Notebook: nanobody mutations against a PadR family regulator

The target was a bacterial transcriptional regulator of the PadR family, a group of DNA-binding proteins, and the binder was a nanobody. The site poses a mixed chemical problem. Greasy side chains (Val84, Leu87) lie among charged ones of both signs (Glu21, Glu23, Arg78, Lys81, Lys91) and polar ones (Asn80, Ser85, Gln88). A binder must cover the greasy part without leaving the charges unanswered. The complexes were modelled and each verdict on binding was computed from the models; nothing here was measured.

Target sequence: MLNKELVAASSTPLILSILAEGESYGYEIIQRISELSEEEISWSEGMLYPVLHRLEKEELVTSEWRLMDSGRKRKYYRLNKKGVSALQEEKHQWGIVNNTLNRLWKGSYA

Starting nanobody: EVQLVESGGGVVQPGGSLRLSCVASRITSSDNIMAWYRQTPGNQRDWLATIISDGVALYADSVKGRFTVSRDNAKNTVYLQMNSLRPEDTALYYCRDLDTNYWGQGTLVTVSS

The two are predicted to dock like this:
Amino acid sequence: MLNKELVAASSTPLILSILAEGESYGYEIIQRISELSEEEISWSEGMLYPVLHRLEKEELVTSEWRLMDSGRKRKYYRLNKKGVSALQEEKHQWGIVNNTLNRLWKGSYA
Amino acid sequence: EVQLVESGGGVVQPGGSLRLSCVASRITSSDNIMAWYRQTPGNQRDWLATIISDGVALYADSVKGRFTVSRDNAKNTVYLQMNSLRPEDTALYYCRDLDTNYWGQGTLVTVSS
Repeated sequence: MLNKELVAASSTPLILSILAEGESYGYEIIQRISELSEEEISWSEGMLYPVLHRLEKEELVTSEWRLMDSGRKRKYYRLNKKGVSALQEEKHQWGIVNNTLNRLWKGSYA
Repeated sequence: EVQLVESGGGVVQPGGSLRLSCVASRITSSDNIMAWYRQTPGNQRDWLATIISDGVALYADSVKGRFTVSRDNAKNTVYLQMNSLRPEDTALYYCRDLDTNYWGQGTLVTVSS
């Protein structure tokens, strides 16, 4: 389980990256994160939905209710224009940190 | 109603280049988000790139550095420039309007010697 600060910092780029591949809904997002992390990251709905609400309030994503074949409604989320730009910046910032750390770790043990 | 028409697919040798076009039959929005996907038989469509109206673009790692997405808003056209093509790039290529969820019909790219 990631610590609180790392969960908070990574939640935006993780969700936006999943939505860059196409629209999705809450359960599917949780499952996708778990799959991509080989189950090292396991989010609850209680962790996910506050972040989705914040991203929607910041106008990075939009949502709509959709009627499923089962007759139940499901809330789908998608990136909007501002969300695409925000994700590009997130990828840049995380790239700087990741590249810097990898150089230090690789050099320390190689 | 929006119709998206891809073109520019064809047969090319490894290392070659192709430029795909996606023309919208009608302007959906100057702020629409457009994306490129590809699909091989029996698989889901794989996301490749997304572009917004001001030219900001995102790329899947599998194509970053080789593919470039661009758009000409005056022509309602989005392009995918594909360089250094490999046999694994063989697929049916689709564009998609992410605001309306409309897809094009696809254009086939075959990379073989």

Residues are numbered sequentially along each chain as shown, not by an antibody scheme. In the starting model, the binder's Asp31 (CDR1) formed a salt bridge with the target's Lys81, and Ser53 (CDR2) hydrogen-bonded to the same lysine. Ile33 (CDR1) and Ile52 and Leu58 (CDR2) covered Val84, while Asn101 (CDR3) hydrogen-bonded to Glu23. Each candidate below was compared with the best design so far, called the parent.

1. The first candidate carried Asp31Ala in CDR1 and Arg96Pro in CDR3, and its predicted affinity decreased sharply. In the parent, Asp31 paired with the target's Lys81, while Arg96 only grazed Gly22 and Glu23. The candidate's model was too uncertain to show what replaced these contacts. Alanine has no charge to offer a lysine, which may have contributed, but the two mutations were not separated. The parent was kept.

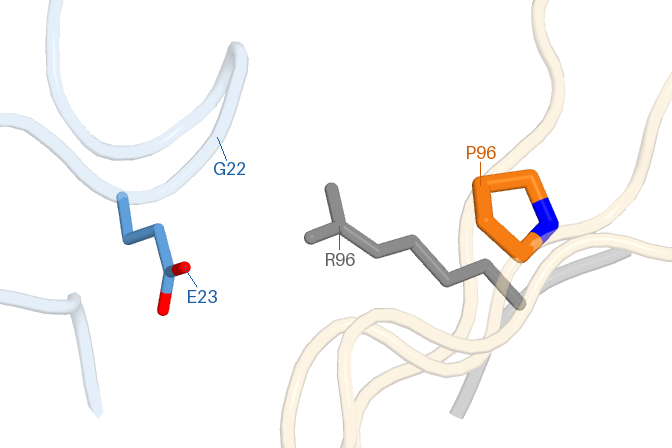
Close-up of Arg96Pro with the target's Gly22 and Glu23; the old side chain is gray, the new one orange and the target's residues blue. These views use one predicted model apiece and draw its polar contacts as dashes; a bond that most other predictions lack is treated as absent in the text.

2. Asn32Asp (CDR1), Ile52Asn (CDR2) and Asn101Gly (CDR3) were made together, and predicted binding improved. Ile52 had rested against the target's Lys81 and Val84. Asn52 kept both contacts and added hydrogen bonds to the backbone of Lys81 and to Ser85. A polar amide probably suits this edge of the site, where greasy and polar groups meet. Residue 32 made no steady contact before or after, and Gly101 gave up the bond to Glu23. Nearby, the salt bridge to Lys81 passed from Asp31 to Asp54, and Ser53 lost its hydrogen bond. The gain belongs to the set, and all three mutations were carried forward.

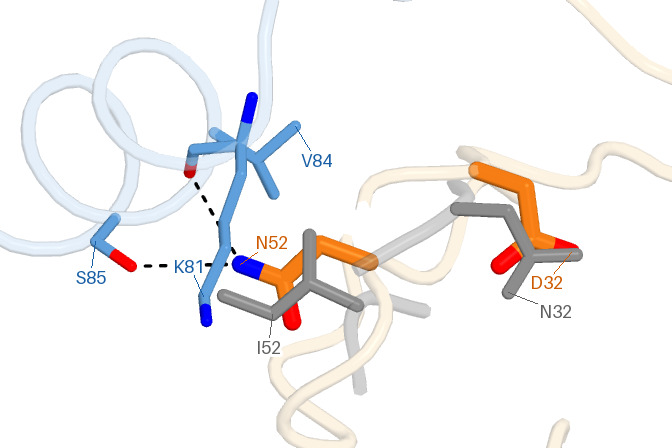
Close-up of Ile52Asn and Asn32Asp with the target's Lys81, Val84 and Ser85.

3. The next candidate combined Asp32Asn (CDR1), Asn52Ser (CDR2) and Asp99Thr (CDR3); its predicted binding was essentially unchanged. Ser52 kept contact with the target's Val84 but lost the hydrogen bonds to Lys81 and Ser85, perhaps because its side chain is shorter. Thr99 gave up the salt bridge that Asp99 had made with Arg78. The backbone hydrogen bond from Ala57 to Gln88 also disappeared, while Asp31 regained its salt bridge with Lys81. Gains and losses may have offset one another. The parent stayed in place.

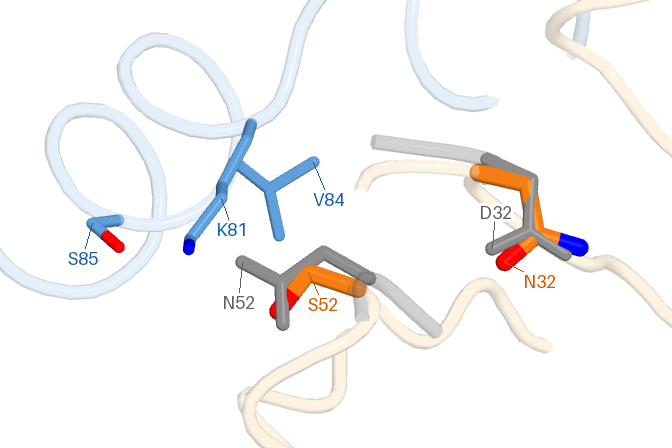
Close-up of Asn52Ser and Asp32Asn with the target's Lys81, Val84 and Ser85.

4. With Ile33Tyr in CDR1 and Asn52His and Val56Met in CDR2, the modelled interaction became far weaker. The parent's Ile33 lay against the target's Asn80 and Val84, Asn52 held Lys81 and Ser85, and Val56 touched Val84 and Gln88. No reliable placement emerged for the new side chains. All three are larger than those they replaced, so crowding is a plausible cause, though no single mutation can be blamed. None was carried forward.

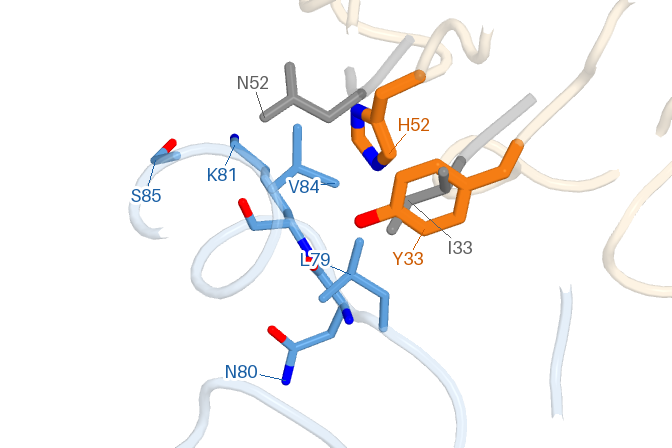
Close-up of Ile33Tyr and Asn52His with the target's Leu79, Asn80, Lys81, Val84 and Ser85.

5. Asp54Glu (CDR2) and Leu98Tyr (CDR3) were tried as a pair, and predicted affinity decreased. Tyr98 gained a good deal: hydrogen bonds to the backbone of the target's Leu19, Gly22, Glu23 and Leu79, and packing against Gly22, Glu23 and Arg78. Glu54, however, lost the salt bridge and close packing that Asp54 had with Lys81. Glutamate has the same charge but a longer side chain, which may not fit this spot as well. The new tyrosine contacts did not make up the difference, and the parent was retained.

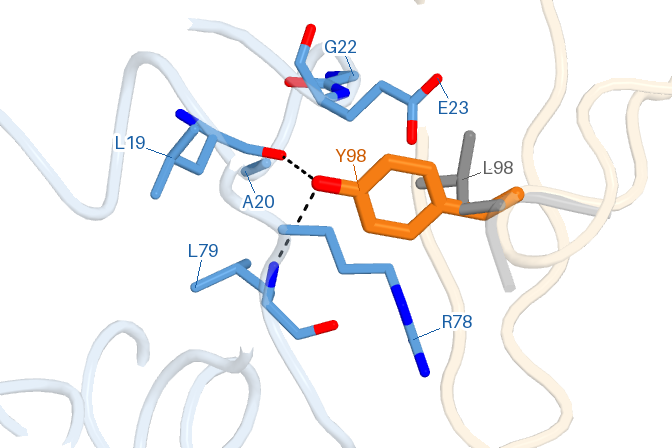
Close-up of Leu98Tyr with the target's Leu19, Ala20, Gly22, Glu23, Arg78 and Leu79.

6. This candidate brought Ile33Arg (CDR1) together with Asp54Thr and Ala57Phe (CDR2), and predicted binding was greatly reduced. In the parent, Ile33 covered the target's Asn80 and Val84, Asp54 paired with Lys81, and the backbone of Ala57 hydrogen-bonded to Gln88. The model could not place the replacements with any assurance. The set added a positive charge near Lys81 and removed a negative one, an unfavorable exchange that probably contributed. The parent did not change.

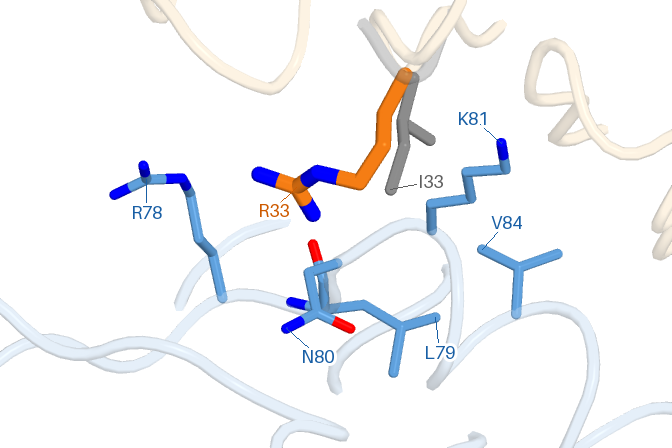
Close-up of Ile33Arg, laid onto the earlier design's pose, with the target's Arg78, Leu79, Asn80, Lys81 and Val84.

7. Asp99Thr in CDR3 was now tested alone, and the modelled interaction got stronger. This came despite the loss of the salt bridge between Asp99 and the target's Arg78, which Thr99 only brushed. Asp31 gained packing against Lys81, but the contacts do not fully explain the improvement. The same mutation had sat in the unchanged candidate 3, so its companions there may have cancelled its benefit. Thr99 joined the parent.

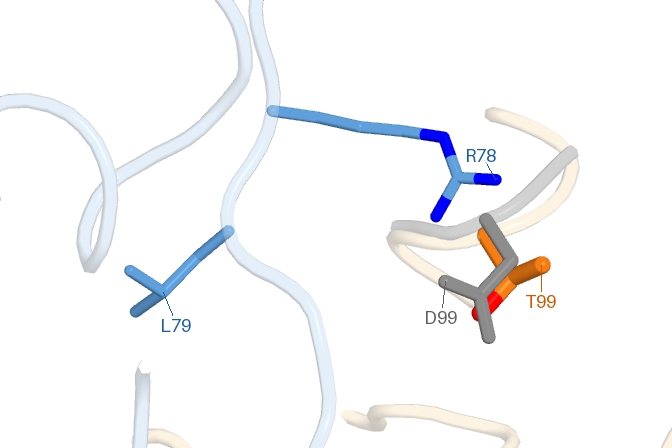
Close-up of Asp99Thr with the target's Arg78 and Leu79.

8. Ile33Val (CDR1) and Tyr59Leu (CDR2) followed as a pair, and predicted affinity increased. Val33 stayed against the target's Asn80 and Val84 but gave up the packing on Lys81 that Ile33 had in this parent. Residue 59 only skimmed Lys91 both before and after. Valine is smaller yet still greasy, so it could keep the central contact; nothing in the contacts shows where the gain came from. Both mutations were carried forward.

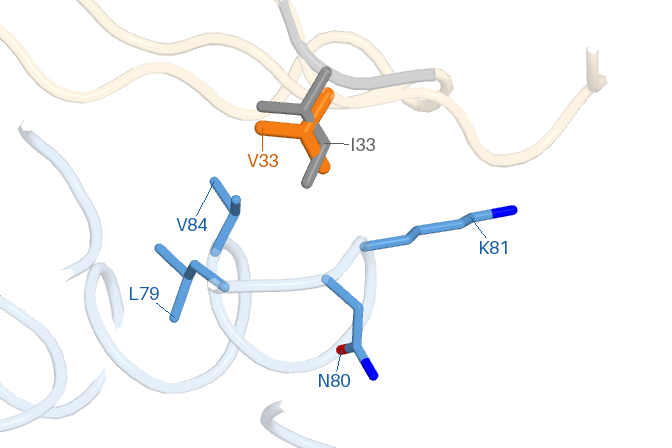
Close-up of Ile33Val with the target's Leu79, Asn80, Lys81 and Val84.

9. A single mutation in CDR2, Asp54Tyr, left predicted binding drastically reduced. Asp54 had both packed against the target's Lys81 and formed a salt bridge with it. Tyrosine is much bulkier and brings no negative charge to the lysine, which probably accounts for much of the loss. The tyrosine's own position could not be modelled dependably. Asp54 remained in the parent.

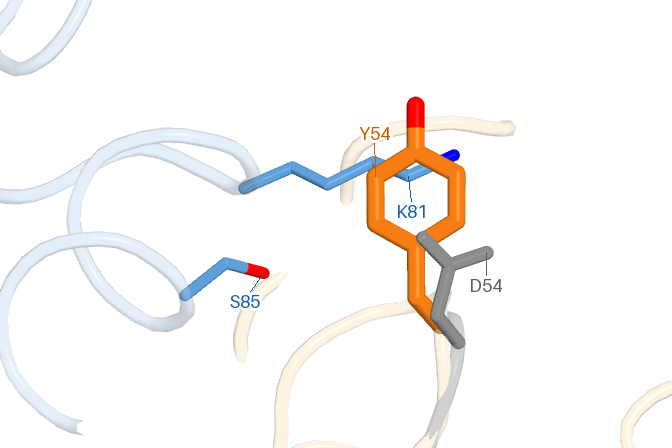
Close-up of Asp54Tyr, laid onto the earlier design's pose, with the target's Lys81 and Ser85.

10. Ser30Gln (CDR1) and Leu98Pro (CDR3) were introduced together, and the modelled interaction got weaker. Ser30 had only grazed the target's Lys81, and Gln30 made no steady contact. Leu98 had lightly touched Ala20, Gly22 and Arg78; Pro98 lightly touched Glu23 and Arg78 instead. Trp47 even gained packing on Ala20. Such small shifts do not explain the decline, although proline's rigidity may have disturbed the loop. The parent was unchanged.

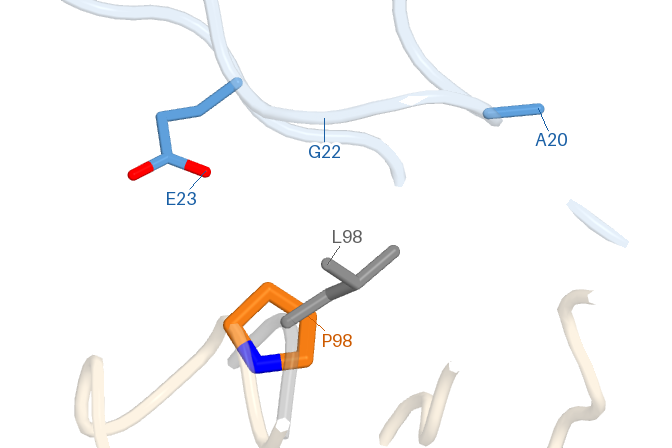
Close-up of Leu98Pro with the target's Ala20, Gly22 and Glu23.

11. Ala57Tyr (CDR2) was combined with Arg96Ile and Thr99Tyr (CDR3), and predicted affinity decreased severely. Tyr57 lost the backbone hydrogen bond to the target's Gln88, Ile96 lost a slight contact with Glu23, and Tyr99 touched Arg78 less closely than Thr99 had. Ser53 gained a hydrogen bond to Lys81, and Leu58 exchanged Gln88 for Lys91. The two added tyrosines are far larger than the residues they replaced and may have disturbed the fit. The parent was kept.

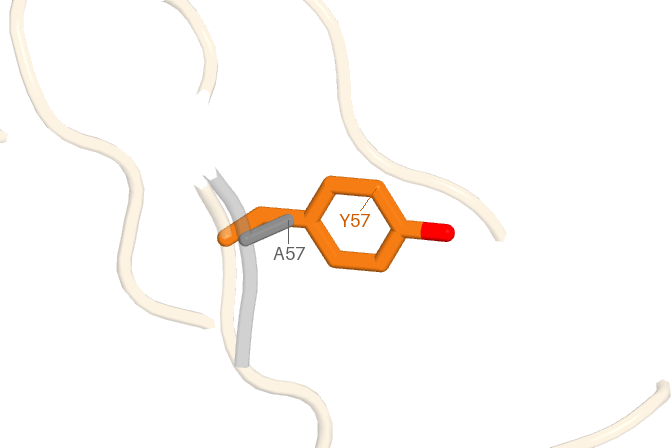
Close-up of Ala57Tyr, with no target residue close enough to be drawn.

12. Val33Thr (CDR1), Asp54Glu and Leu58Ile (both CDR2) formed the next set, and predicted binding fell steeply. Thr33 only brushed the target's Asn80, Lys81 and Val84, where Val33 had packed firmly on Asn80 and Val84. Glu54 again lost the salt bridge with Lys81. Ile58 kept Leu87 and Gln88 but traded Val84 for Lys91. Threonine's polarity is a likely handicap against Val84, yet the three effects cannot be separated. None of the mutations was adopted.

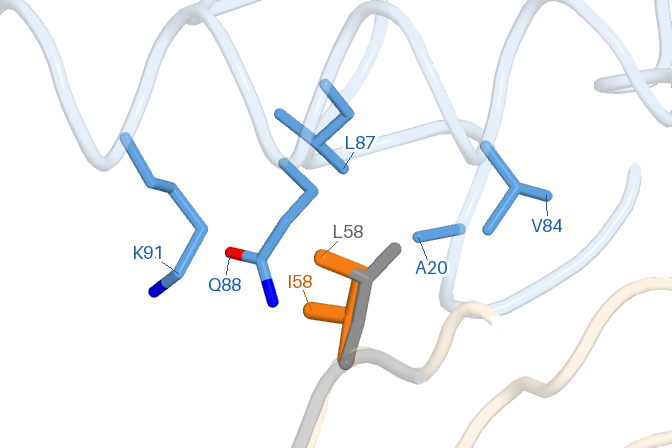
Close-up of Leu58Ile with the target's Ala20, Val84, Leu87, Gln88 and Lys91.

13. Three mutations, Ser30Ala (CDR1), Ser53Phe (CDR2) and Leu98Ala (CDR3), together made the modelled interaction much weaker. The contacts at stake were all slight. Ala30 still grazed the target's Lys81, Phe53 lost its light touch on that lysine, and Ala98 kept only Arg78 from Leu98's contacts with Ala20, Gly22 and Arg78. These losses look too small for so large a drop, though a bulky phenylalanine in place of serine may have disturbed CDR2. The parent stood.

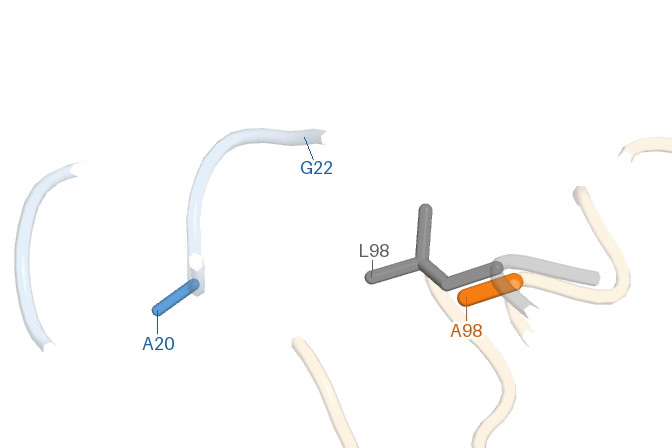
Close-up of Leu98Ala with the target's Ala20 and Gly22.

14. Asn52Glu, alone in CDR2, caused a large drop in predicted affinity. Asn52 had hydrogen-bonded to the backbone of the target's Lys81 and to Ser85, while packing on Lys81 and Val84. Glutamate is longer and replaces a neutral amide with a negative charge, and this crowded, partly greasy spot may tolerate neither. Having a lysine nearby was evidently not enough to favor an acid here. The model gave no dependable position for Glu52, and Asn52 was retained.

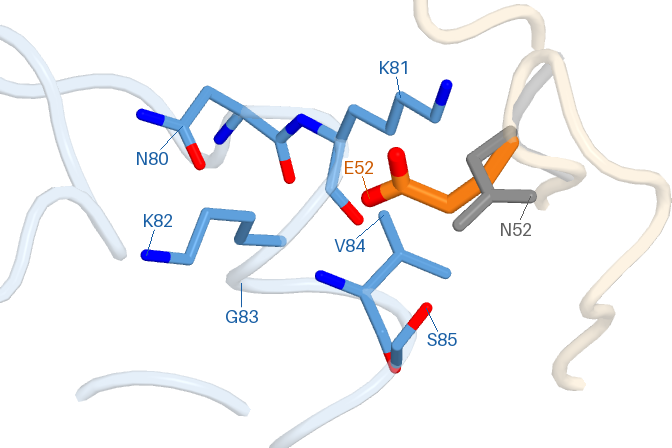
Close-up of Asn52Glu, laid onto the earlier design's pose, with the target's Asn80, Lys81, Lys82, Gly83, Val84 and Ser85.

15. Leu58Val, a lone CDR2 mutation, left predicted binding about the same. Val58 still packed on the target's Leu87 and Gln88, but exchanged Val84 for Lys91. Val56 also lost its packing on Val84, while Trp47 gained packing on Ala20. Both side chains are greasy, which probably explains why the swap was tolerated. With no improvement, Leu58 stayed in the parent.

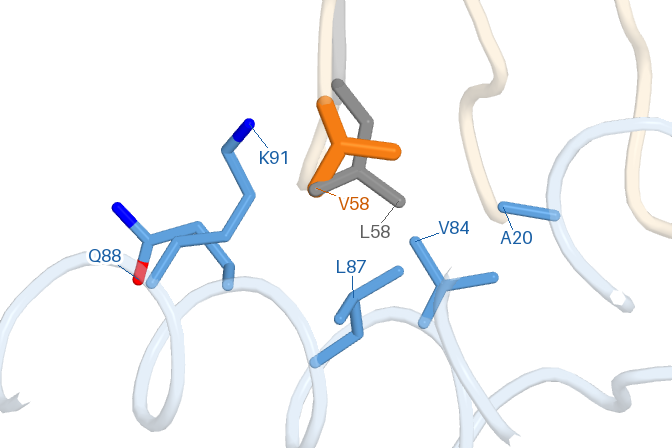
Close-up of Leu58Val with the target's Ala20, Val84, Leu87, Gln88 and Lys91.

16. Ser53Leu, also single and in CDR2, greatly reduced predicted binding. Ser53 had made only a light contact with the target's Lys81, so little direct interaction was at risk. Leucine is larger and greasy, a poor match for a charged lysine, and may have upset the neighboring contacts. Its placement was too uncertain to check this. Ser53 was kept.

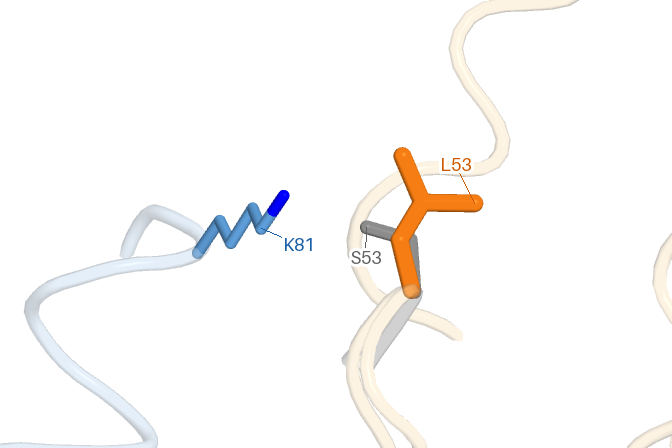
Close-up of Ser53Leu, laid onto the earlier design's pose, with the target's Lys81.

17. The last candidate paired Asn52Asp with Ala57Val, both in CDR2, and its predicted affinity was far lower. The parent's Asn52 bonded to the target's Lys81 backbone and Ser85, and the backbone of Ala57 bonded to Gln88. Neither arrangement could be confirmed in the candidate's unreliable model. Aspartate is close to asparagine in size but charged, so the loss of the neutral amide may have mattered; the share due to Val57 is unknown. The parent was retained.

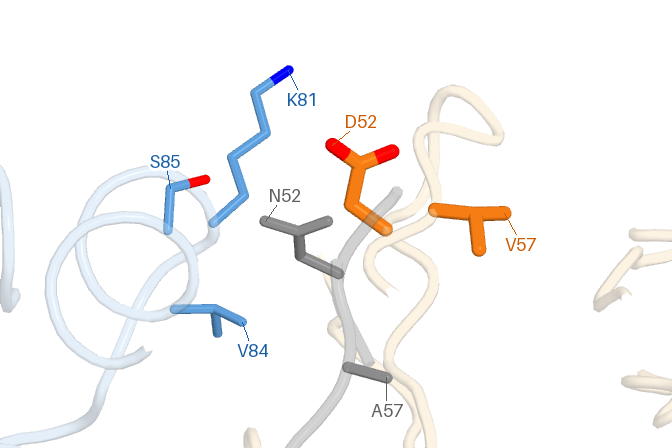
Close-up of Asn52Asp and Ala57Val with the target's Lys81, Val84 and Ser85.

The best design was therefore the parent established by candidate 8. It carried Asn32Asp, Ile33Val, Ile52Asn, Tyr59Leu, Asp99Thr and Asn101Gly, and its predicted binding was far better than that of the starting nanobody.

Final nanobody: EVQLVESGGGVVQPGGSLRLSCVASRITSSDDVMAWYRQTPGNQRDWLATINSDGVALLADSVKGRFTVSRDNAKNTVYLQMNSLRPEDTALYYCRDLTTGYWGQGTLVTVSS

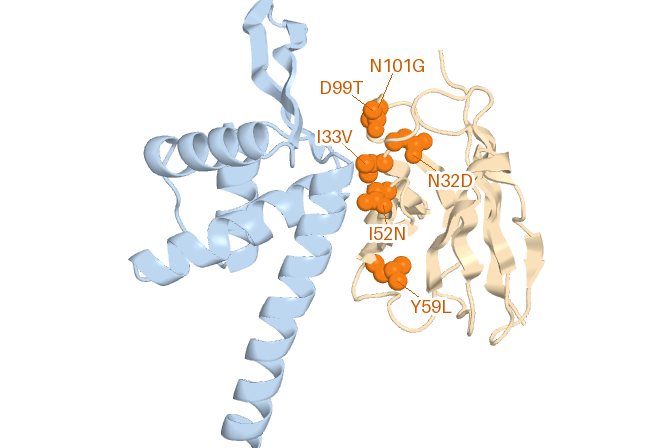
The whole final complex, with the target in pale blue, the binder in pale orange and the side chains that differ from the start as orange spheres.

What this target wants from a binder

The predictions favor acids facing the target's Lys81. In the final model both Asp31 and Asp54 paired with it. Asp54 has the clearer support, since tyrosine alone there was very costly; glutamate and threonine appeared only in weakened combinations. Alanine at 31 was tested only alongside another mutation.

Position 52 favors a neutral, polar side chain of modest size. Asparagine reached the Lys81 backbone, Ser85 and Val84 together. Glutamate alone was strongly disfavored, aspartate and histidine fell in mixed sets, and serine appeared in a set that changed nothing overall.

Greasy side chains suit positions 33 and 58, which cover Val84 and Leu87. Valine served well at 33, while tyrosine, arginine and threonine there all belonged to weakened sets. At 58, leucine and valine were predicted to be equivalent; isoleucine was never tested alone.

Position 53 favors small, polar serine over leucine, and probably over phenylalanine. Ala57 is best left alone: tyrosine, phenylalanine and valine all accompanied large losses, though never by themselves. At 99, threonine was preferred to aspartate even at the cost of a salt bridge with Arg78. Replacements at 30, 96 and 98 came only in weakened sets, so keeping the original residues is the cautious choice.

The broader lesson is that a new contact is not automatically a gain. The predictions favor keeping the acids at Lys81, the amide at 52 and the compact greasy cover over Val84, and avoiding bulk or misplaced charge in CDR2.